Scientist: The target is an IDEAL domain-containing protein from Halobacillus: MGHCLYVIKPFRYERFNAGCGCHKTIRFEKGQRLYVLNDPFYIESHGWNVSVQTESEEPFNMSARFIDELYQKRVLMTWMDVELQLNYQAYKIDQALHVRDEGLFQMYTKAYKQMKNLYTHEAVSEGSKS

The starting nanobody, numbered sequentially, is: QVQLQESGGGLVQPGGSLTLSCAASGYGDRHLGMGWFRQAPGKENEGVAAIFAIEFLTTYADSVKGRFTISRDNAKDTVYLRMNSLKPEDTAIYYCASYRLDPGTGEYYEYWGQGTQVTVSS

This is the structural model for those sequences.
């Protein structure tokens, strides 16, 4: 059973390619999804790892510790985290409207749209699409 | 200077239960991943369980799944390993380990306790 993590802030990951003995930098951009394909498994000298997949790459291993650290820094969020954040932001939008605070309304509406985009692959991520 | 201290080991009959504790000290921020390992005589070190802030990353070795439970009390900076339905093959020295990746340098740090003996014998 797989799990989805949402990229909230850009980051990069240095992947060692055993086939060539070299490193490959993989860049993750805001709005991308990272699919965790299995439970963590232990690799000697590399610790607990999972197989992950993006939409554009074949599966590769990533350290569970690295993923968890990015989660704690709010670089990655789970589906449940996104849903809770959307609910919070909707509440704050309603509150801003009630007190007629236009600055807060615009701030939370912008944040809501950005977070909502994570639910749909393409609806909001096509922002400047011609 | 992170220090880890395991406790709760001992002698137990097959089918019995024990709860191990790992108290951490010397941490600045407490965002470290933590896990349990064990080493039986003549065998390699084996990962038993690891706990993460992301719940679905929490994992167990197949040999203990369904019998052992890892948990964390962040207020006490303590990780627990609740071991039920113990078997003779669970006999080992159990080590708590903590992992830190320095976000500024990318350096990996591994911290280990001294171990606590668990003996399961009839």
């Amino acid at each position: 059973m797989g799990h989805c993590l949402y990229v909230i802030k850009p980051f990069r990951y240095e992947r060692f390619n055993a086939g060539c003995g070299c490193h490959k930098t993989i860049r993750f951009e805001k709005g991308q999804r990272l699919y965790v394909l299995n439970d963590p498994f232990y690799i000697e000298s590399h610790g607990w790892n999972v197989s992950v997949q993006t939409e554009s790459e074949e599966p590769f291993n990533m350290s569970a510790r690295f993923i968890d650290e990015l989660y704690q820094k709010r670089v990655l969020m789970t589906w449940m985290d996104v849903e809770l954040q959307l609910n919070y932001q909707a509440y704050k939008i309603d509150q801003a409207l009630h007190v007629r605070d236009e600055g807060l309304f615009q701030m939370y509406t912008k944040a809501y749209k950005q977070m909502k985009n994570l639910y749909t692959h393409e609806a909001v991520s096509e922002g400047s699409k011609s | 200077q992170v220090q880890l201290q395991e406790s709760g080991g001992g002698l137990v009959q097959p089918g019995g239960s024990l709860t191990l504790s790992c108290a951490a000290s010397g941490y600045g921020d407490r965002h470290l991943g933590m896990g349990w390992f064990r080493q039986a005589p003549g065998k390699e070190n084996e990962g038993v369980a690891a706990i993460f802030a992301i719940e679905f990353l929490t994992t167990y070795a197949d040999s203990v799944k369904g019998r052992f439970t890892i948990s964390r009390d962040n207020a006490k900076d303590t990780v627990y390993l609740r071991m039920n339905s113990l078997k003779p093959e669970d006999t080992a020295i159990y080590y708590c380990a903590s992992y830190r990746l320095d976000p500024g340098t990318g350096e990996y740090y591994e911290y280990w306790g001294q171990g606590t003996q668990v003996t399961v014998s009839s």

Colleague: All structures and binding outcomes here are computed, not measured.

Scientist: What does Ala53Leu/Phe56Ile in the binder's CDR2 do?

Colleague: Predicted affinity is lower. Phe56 rests against the target's His3, Leu5 and Val36, whereas isoleucine reaches only His3. Position 53 keeps its backbone hydrogen bond to target Asp68 but loses target Tyr71. Either edit could be responsible, and the starting design remains the baseline.

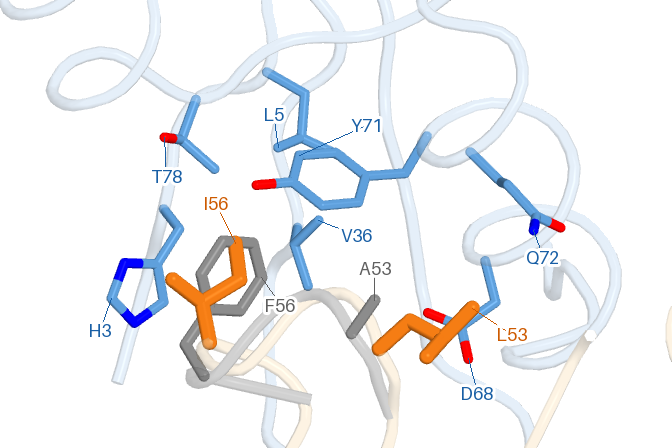
Ala53Leu/Phe56Ile is shown with old side chains gray, new ones orange and target residues blue, including His3, Leu5, Asp68 and Tyr71. In every panel, a dashed line is a polar contact in that particular model; some don't hold up in repeat predictions, and the text doesn't count them.

Scientist: How about Leu101Ile/Pro103Ala in CDR3?

Colleague: That candidate scores about level with the baseline and is not kept. Leu101 lies against target Glu69, which isoleucine only grazes, along with nearby residues. At 103, neither proline nor alanine makes much contact.

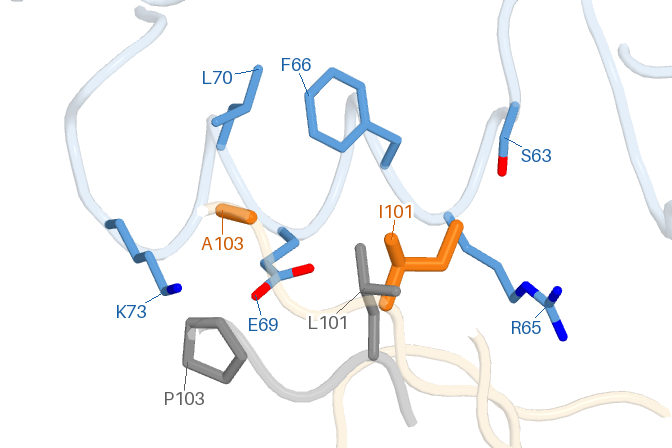
Leu101Ile/Pro103Ala appears beside target Arg65, Phe66, Glu69 and Lys73.

Scientist: And Phe52Lys in CDR2?

Colleague: It is predicted to impair binding severely. Phe52 sits against Ala64, Arg65 and Asp68 of the target helix. The lysine candidate has no reliable pose, so I can only infer that a flexible, charged chain replaces the flat ring poorly.

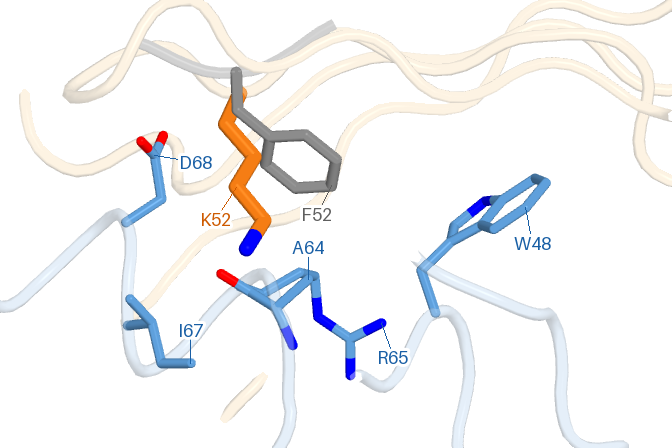
Phe52Lys is overlaid on the baseline pose near target Ala64, Arg65 and Asp68.

Scientist: What happens with Leu101Ile/Pro103Leu?

Colleague: The modelled interface improves, and both edits enter the baseline. Ile101 shifts its packing from target Glu69 to Arg65 and Phe66. Where proline only brushes target Lys73, Leu103 nestles against Phe66, Glu69, Leu70 and Lys73. The earlier alanine candidate also has Ile101, so leucine makes the difference between them, probably by covering the helix's hydrophobic patch.

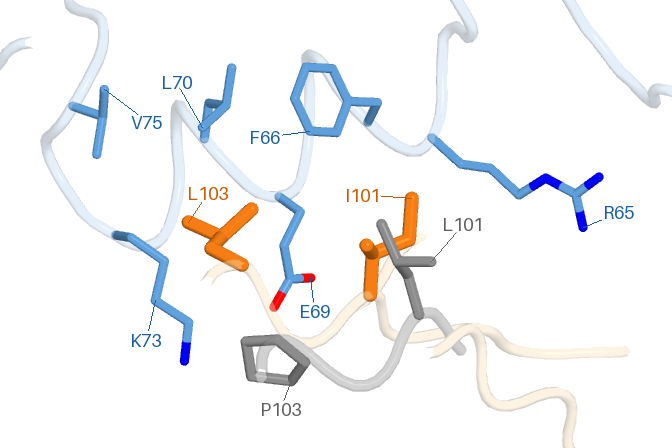
Leu101Ile/Pro103Leu is drawn with target Arg65, Phe66, Glu69, Leu70 and Lys73.

Scientist: From there, what about Phe52Ile/Leu57Gly in CDR2?

Colleague: This is expected to be a much weaker binder. It removes both the ring against the target helix and the leucine against target Pro40, and no dependable pose emerges. Lost hydrophobic packing is plausible, but the two effects cannot be separated.

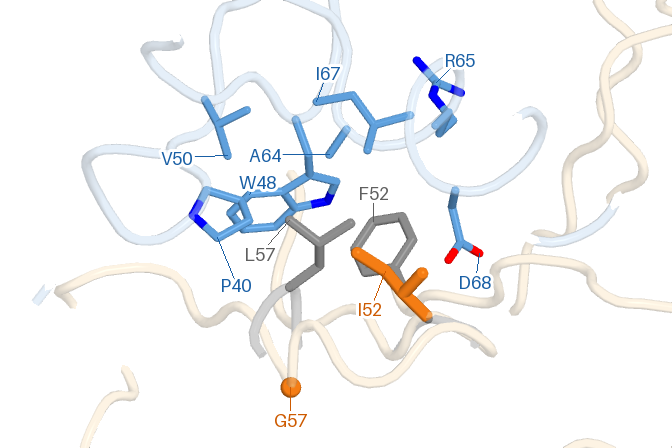
Phe52Ile/Leu57Gly is overlaid on the baseline pose near target Pro40, Ala64, Arg65 and Asp68.

Scientist: How does His31Tyr/Tyr99Phe fare?

Colleague: Predicted affinity is essentially unchanged, so the baseline stays. Either residue at CDR1 position 31 only skims target Gln72. In CDR3, Phe99 has less contact with target Arg65 than tyrosine does, and binder Phe52 loses its packing there too, at no evident net cost.

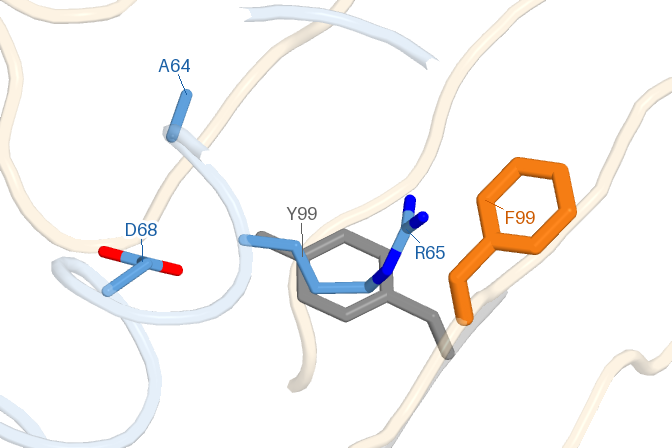
Tyr99Phe is shown with target Ala64, Arg65 and Asp68.

Scientist: What about Thr58Ile in CDR2?

Colleague: It scores below the baseline. Threonine has no consistent target contact, and isoleucine only brushes target Asp39 and Pro40. The contacts do not explain the drop.

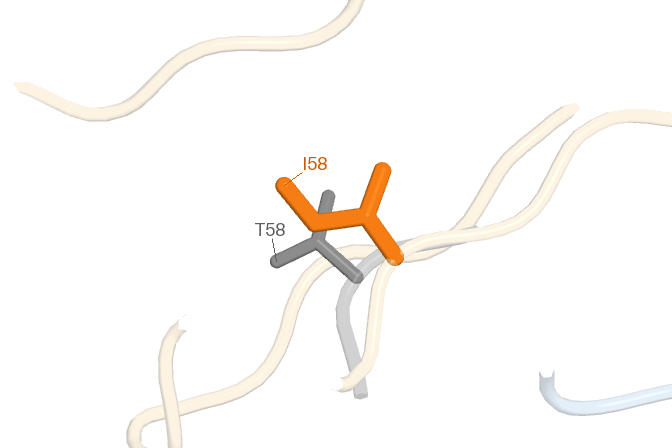
Thr58Ile is shown with no target residue close enough to draw.

Scientist: And Leu103Tyr?

Colleague: The modelled interface deteriorates. Tyrosine keeps target Phe66 and Leu70 but gives up Glu69 and Lys73, while binder Tyr108 stops packing against target Arg65. The larger, rigid ring may fit this stretch of helix less well.

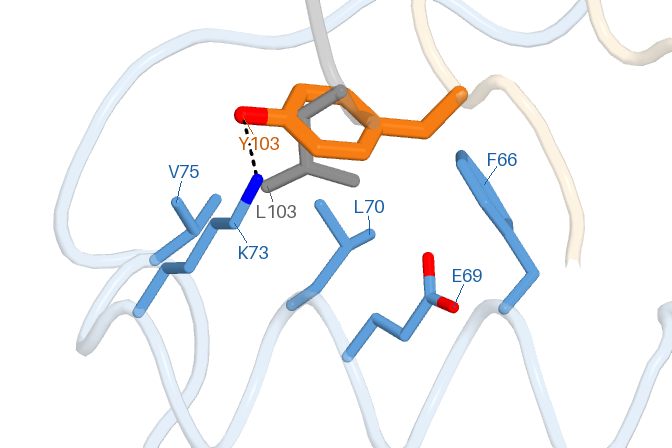
Leu103Tyr appears with target Phe66, Glu69, Leu70 and Lys73.

Scientist: What does Ile101Phe/Tyr108Gln do in CDR3?

Colleague: Predicted binding holds about steady, and neither edit is kept. Phe101 retains target Phe66 but loses Arg65. Gln108, like tyrosine, both lies against that arginine and hydrogen-bonds to it, suggesting that position 108 can do without a ring.

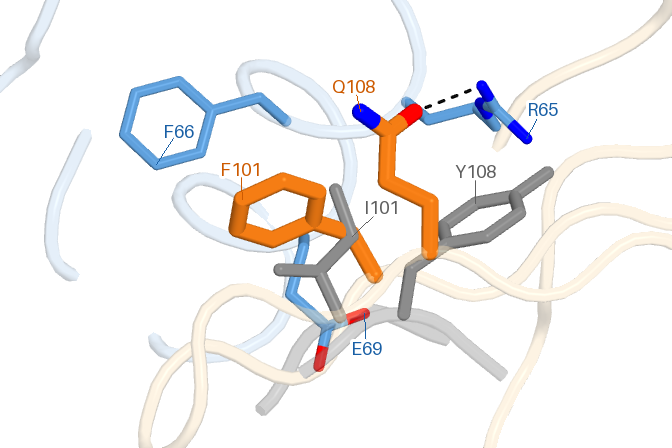
Ile101Phe/Tyr108Gln is drawn beside target Arg65, Phe66 and Glu69.

Scientist: How about Phe56Tyr?

Colleague: A weaker binder is expected. The ring still meets target His3 and Val36 but loses Leu5. The added hydroxyl may be awkward to accommodate on this largely nonpolar strand surface.

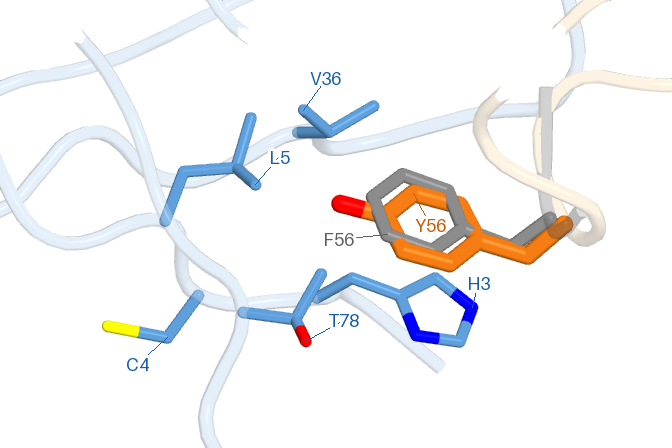
Phe56Tyr is shown with target His3, Leu5 and Val36.

Scientist: And Ile54Tyr, in the same loop?

Colleague: Predicted affinity is far lower. Ile54 tucks against target Leu5 and Tyr71, and its backbone hydrogen-bonds to target Asp68. Tyrosine may be too bulky for that junction of strand and helix, though there is no trustworthy pose to confirm it.

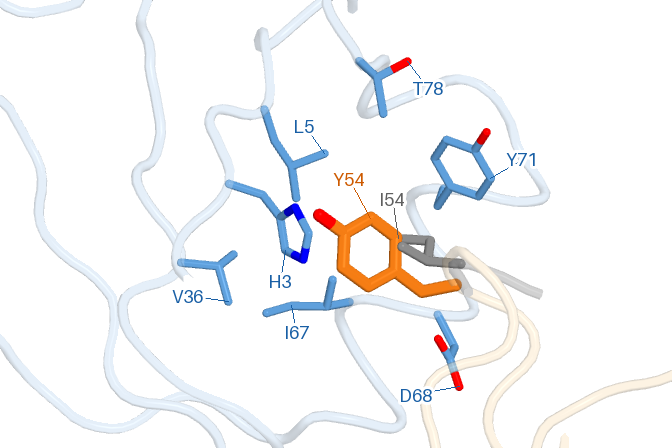
Ile54Tyr is overlaid on the baseline pose near target Leu5, Asp68 and Tyr71.

Scientist: What comes of Leu103Ile?

Colleague: The candidate scores below the baseline. Both isomers contact target Phe66, Glu69, Leu70 and Lys73, so the partners offer no explanation. Branching nearer the backbone might alter the fit or the loop's shape.

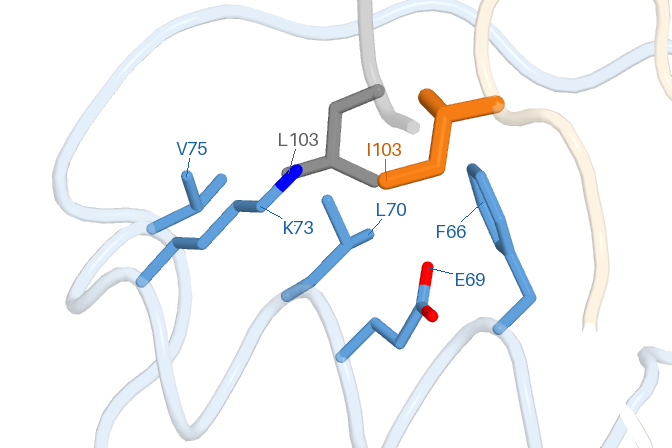
Leu103Ile appears beside target Phe66, Glu69, Leu70 and Lys73.

Scientist: What about Phe52Met?

Colleague: The modelled interface deteriorates sharply. Without the ring against target Ala64, Arg65 and Asp68, the binder again cannot be placed with confidence. Since methionine is nonpolar, hydrophobicity alone seems insufficient, and phenylalanine's flat, rigid shape probably matters.

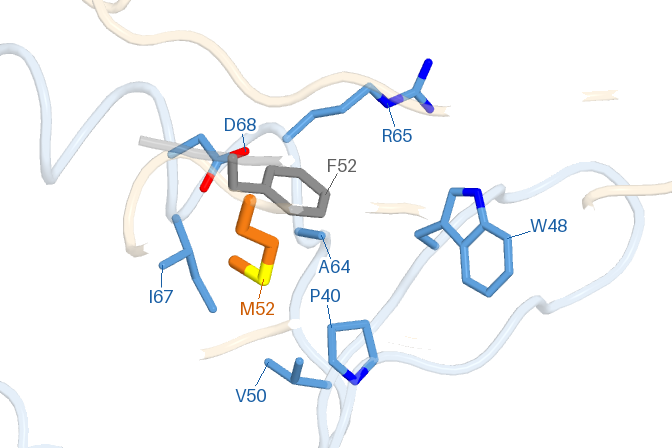
Phe52Met is overlaid on the baseline pose near target Trp48, Ala64, Arg65 and Asp68.

Scientist: How does Phe56Leu do?

Colleague: It is predicted to impair binding. Leucine makes no lasting contact in place of the ring's packing against target His3, Leu5 and Val36, perhaps because it is shorter. Binder Leu103 also loses target Glu69.

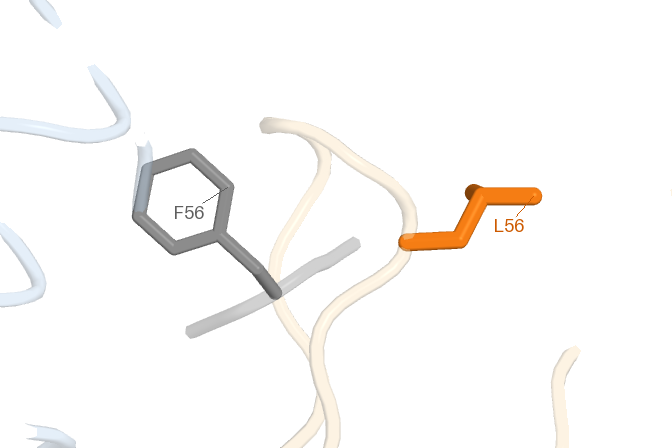
Phe56Leu is shown with the baseline laid onto the new pose and no target residue near enough to draw.

Scientist: And Phe56Met?

Colleague: Here too, predicted affinity is lower. Methionine does not settle on the patch that phenylalanine covers. New backbone hydrogen bonds form with target Tyr42 and Lys73, but binder Leu103 loses target Phe66 and Glu69. Together, the edits at 56 suggest a preference for an unsubstituted aromatic ring.

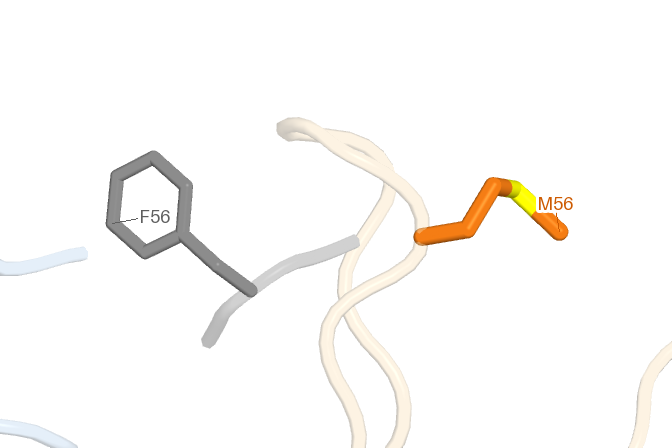
Phe56Met appears with the baseline laid onto the new pose and no target residue within drawing range.

Scientist: What does His31Asp do?

Colleague: It scores about the same and is not carried forward. Aspartate turns a glancing contact with target Gln72 into packing and a backbone hydrogen bond, while binder Tyr108 loses its packing against target Arg65. These changes may offset each other.

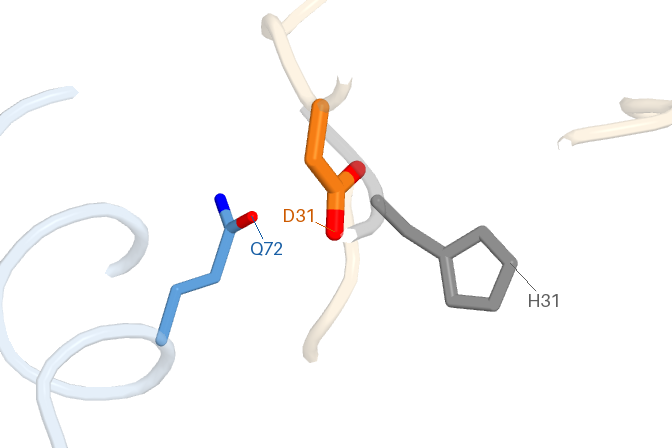
His31Asp is drawn with target Gln72.

Scientist: How about Tyr108Leu?

Colleague: This candidate is expected to be a stronger binder and becomes the baseline. Leucine gives up tyrosine's hydrogen bond to target Arg65 but still rests against that residue. A compact nonpolar group may suit the arginine's aliphatic stem, though the contacts alone do not account for the gain.

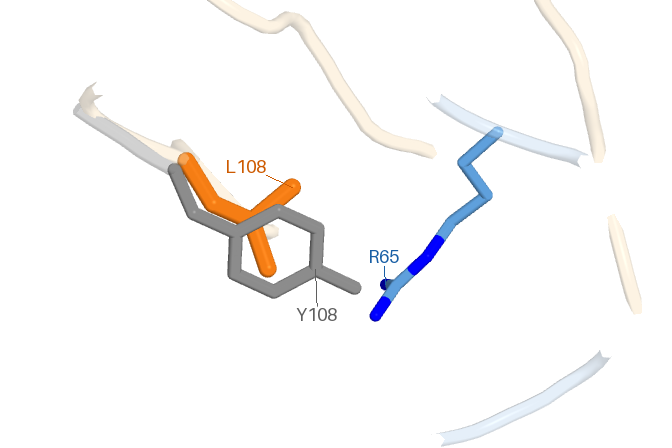
Tyr108Leu is shown beside target Arg65.

Scientist: Which design is best overall?

Colleague: The one carrying Leu101Ile/Pro103Leu/Tyr108Leu. It scores far above the start, with moderate confidence in its modelled interface: QVQLQESGGGLVQPGGSLTLSCAASGYGDRHLGMGWFRQAPGKENEGVAAIFAIEFLTTYADSVKGRFTISRDNAKDTVYLRMNSLKPEDTAIYYCASYRIDLGTGELYEYWGQGTQVTVSS

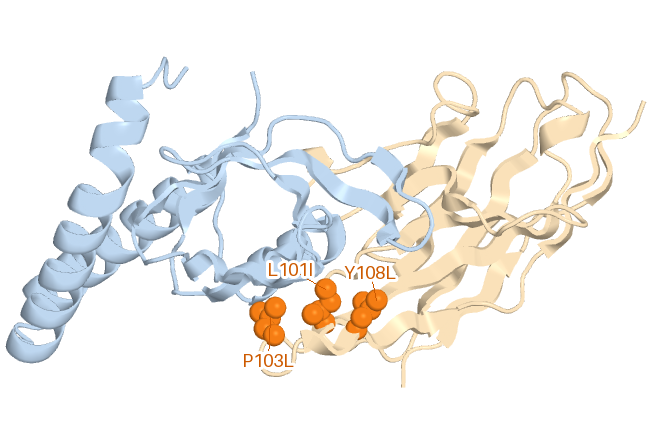
The whole complex shows the target pale blue, the binder pale orange and the side chains of Leu101Ile/Pro103Leu/Tyr108Leu as orange spheres.

Scientist: So what does this target want from a binder?

Colleague: The predictions favor closely fitted hydrophobic side chains on two loops. In CDR2, that means Phe52 against the target helix, Ile54 against target Leu5 and Tyr71, and Phe56 on target His3, Leu5 and Val36. The binder backbone at 53 and 54 adds hydrogen bonds to target Asp68.

In CDR3, they favor Leu103 over target Phe66 and Leu70, and Leu108 against target Arg65. Binder Ile101 packs alongside, with no separate benefit established. The final model also has salt bridges from binder Arg30 and Glu110 to target Glu69 and Arg65 respectively, though no edit tests them.

Binder positions 31 and 99 appear tolerant of the edits tried. The predictions argue most strongly against replacing Phe52 or putting tyrosine at 54, and also against replacing Phe56, using isoleucine at 58, or using tyrosine or isoleucine at 103. Even chemically similar swaps can lower predicted affinity, so side-chain shape appears to matter alongside hydrophobicity.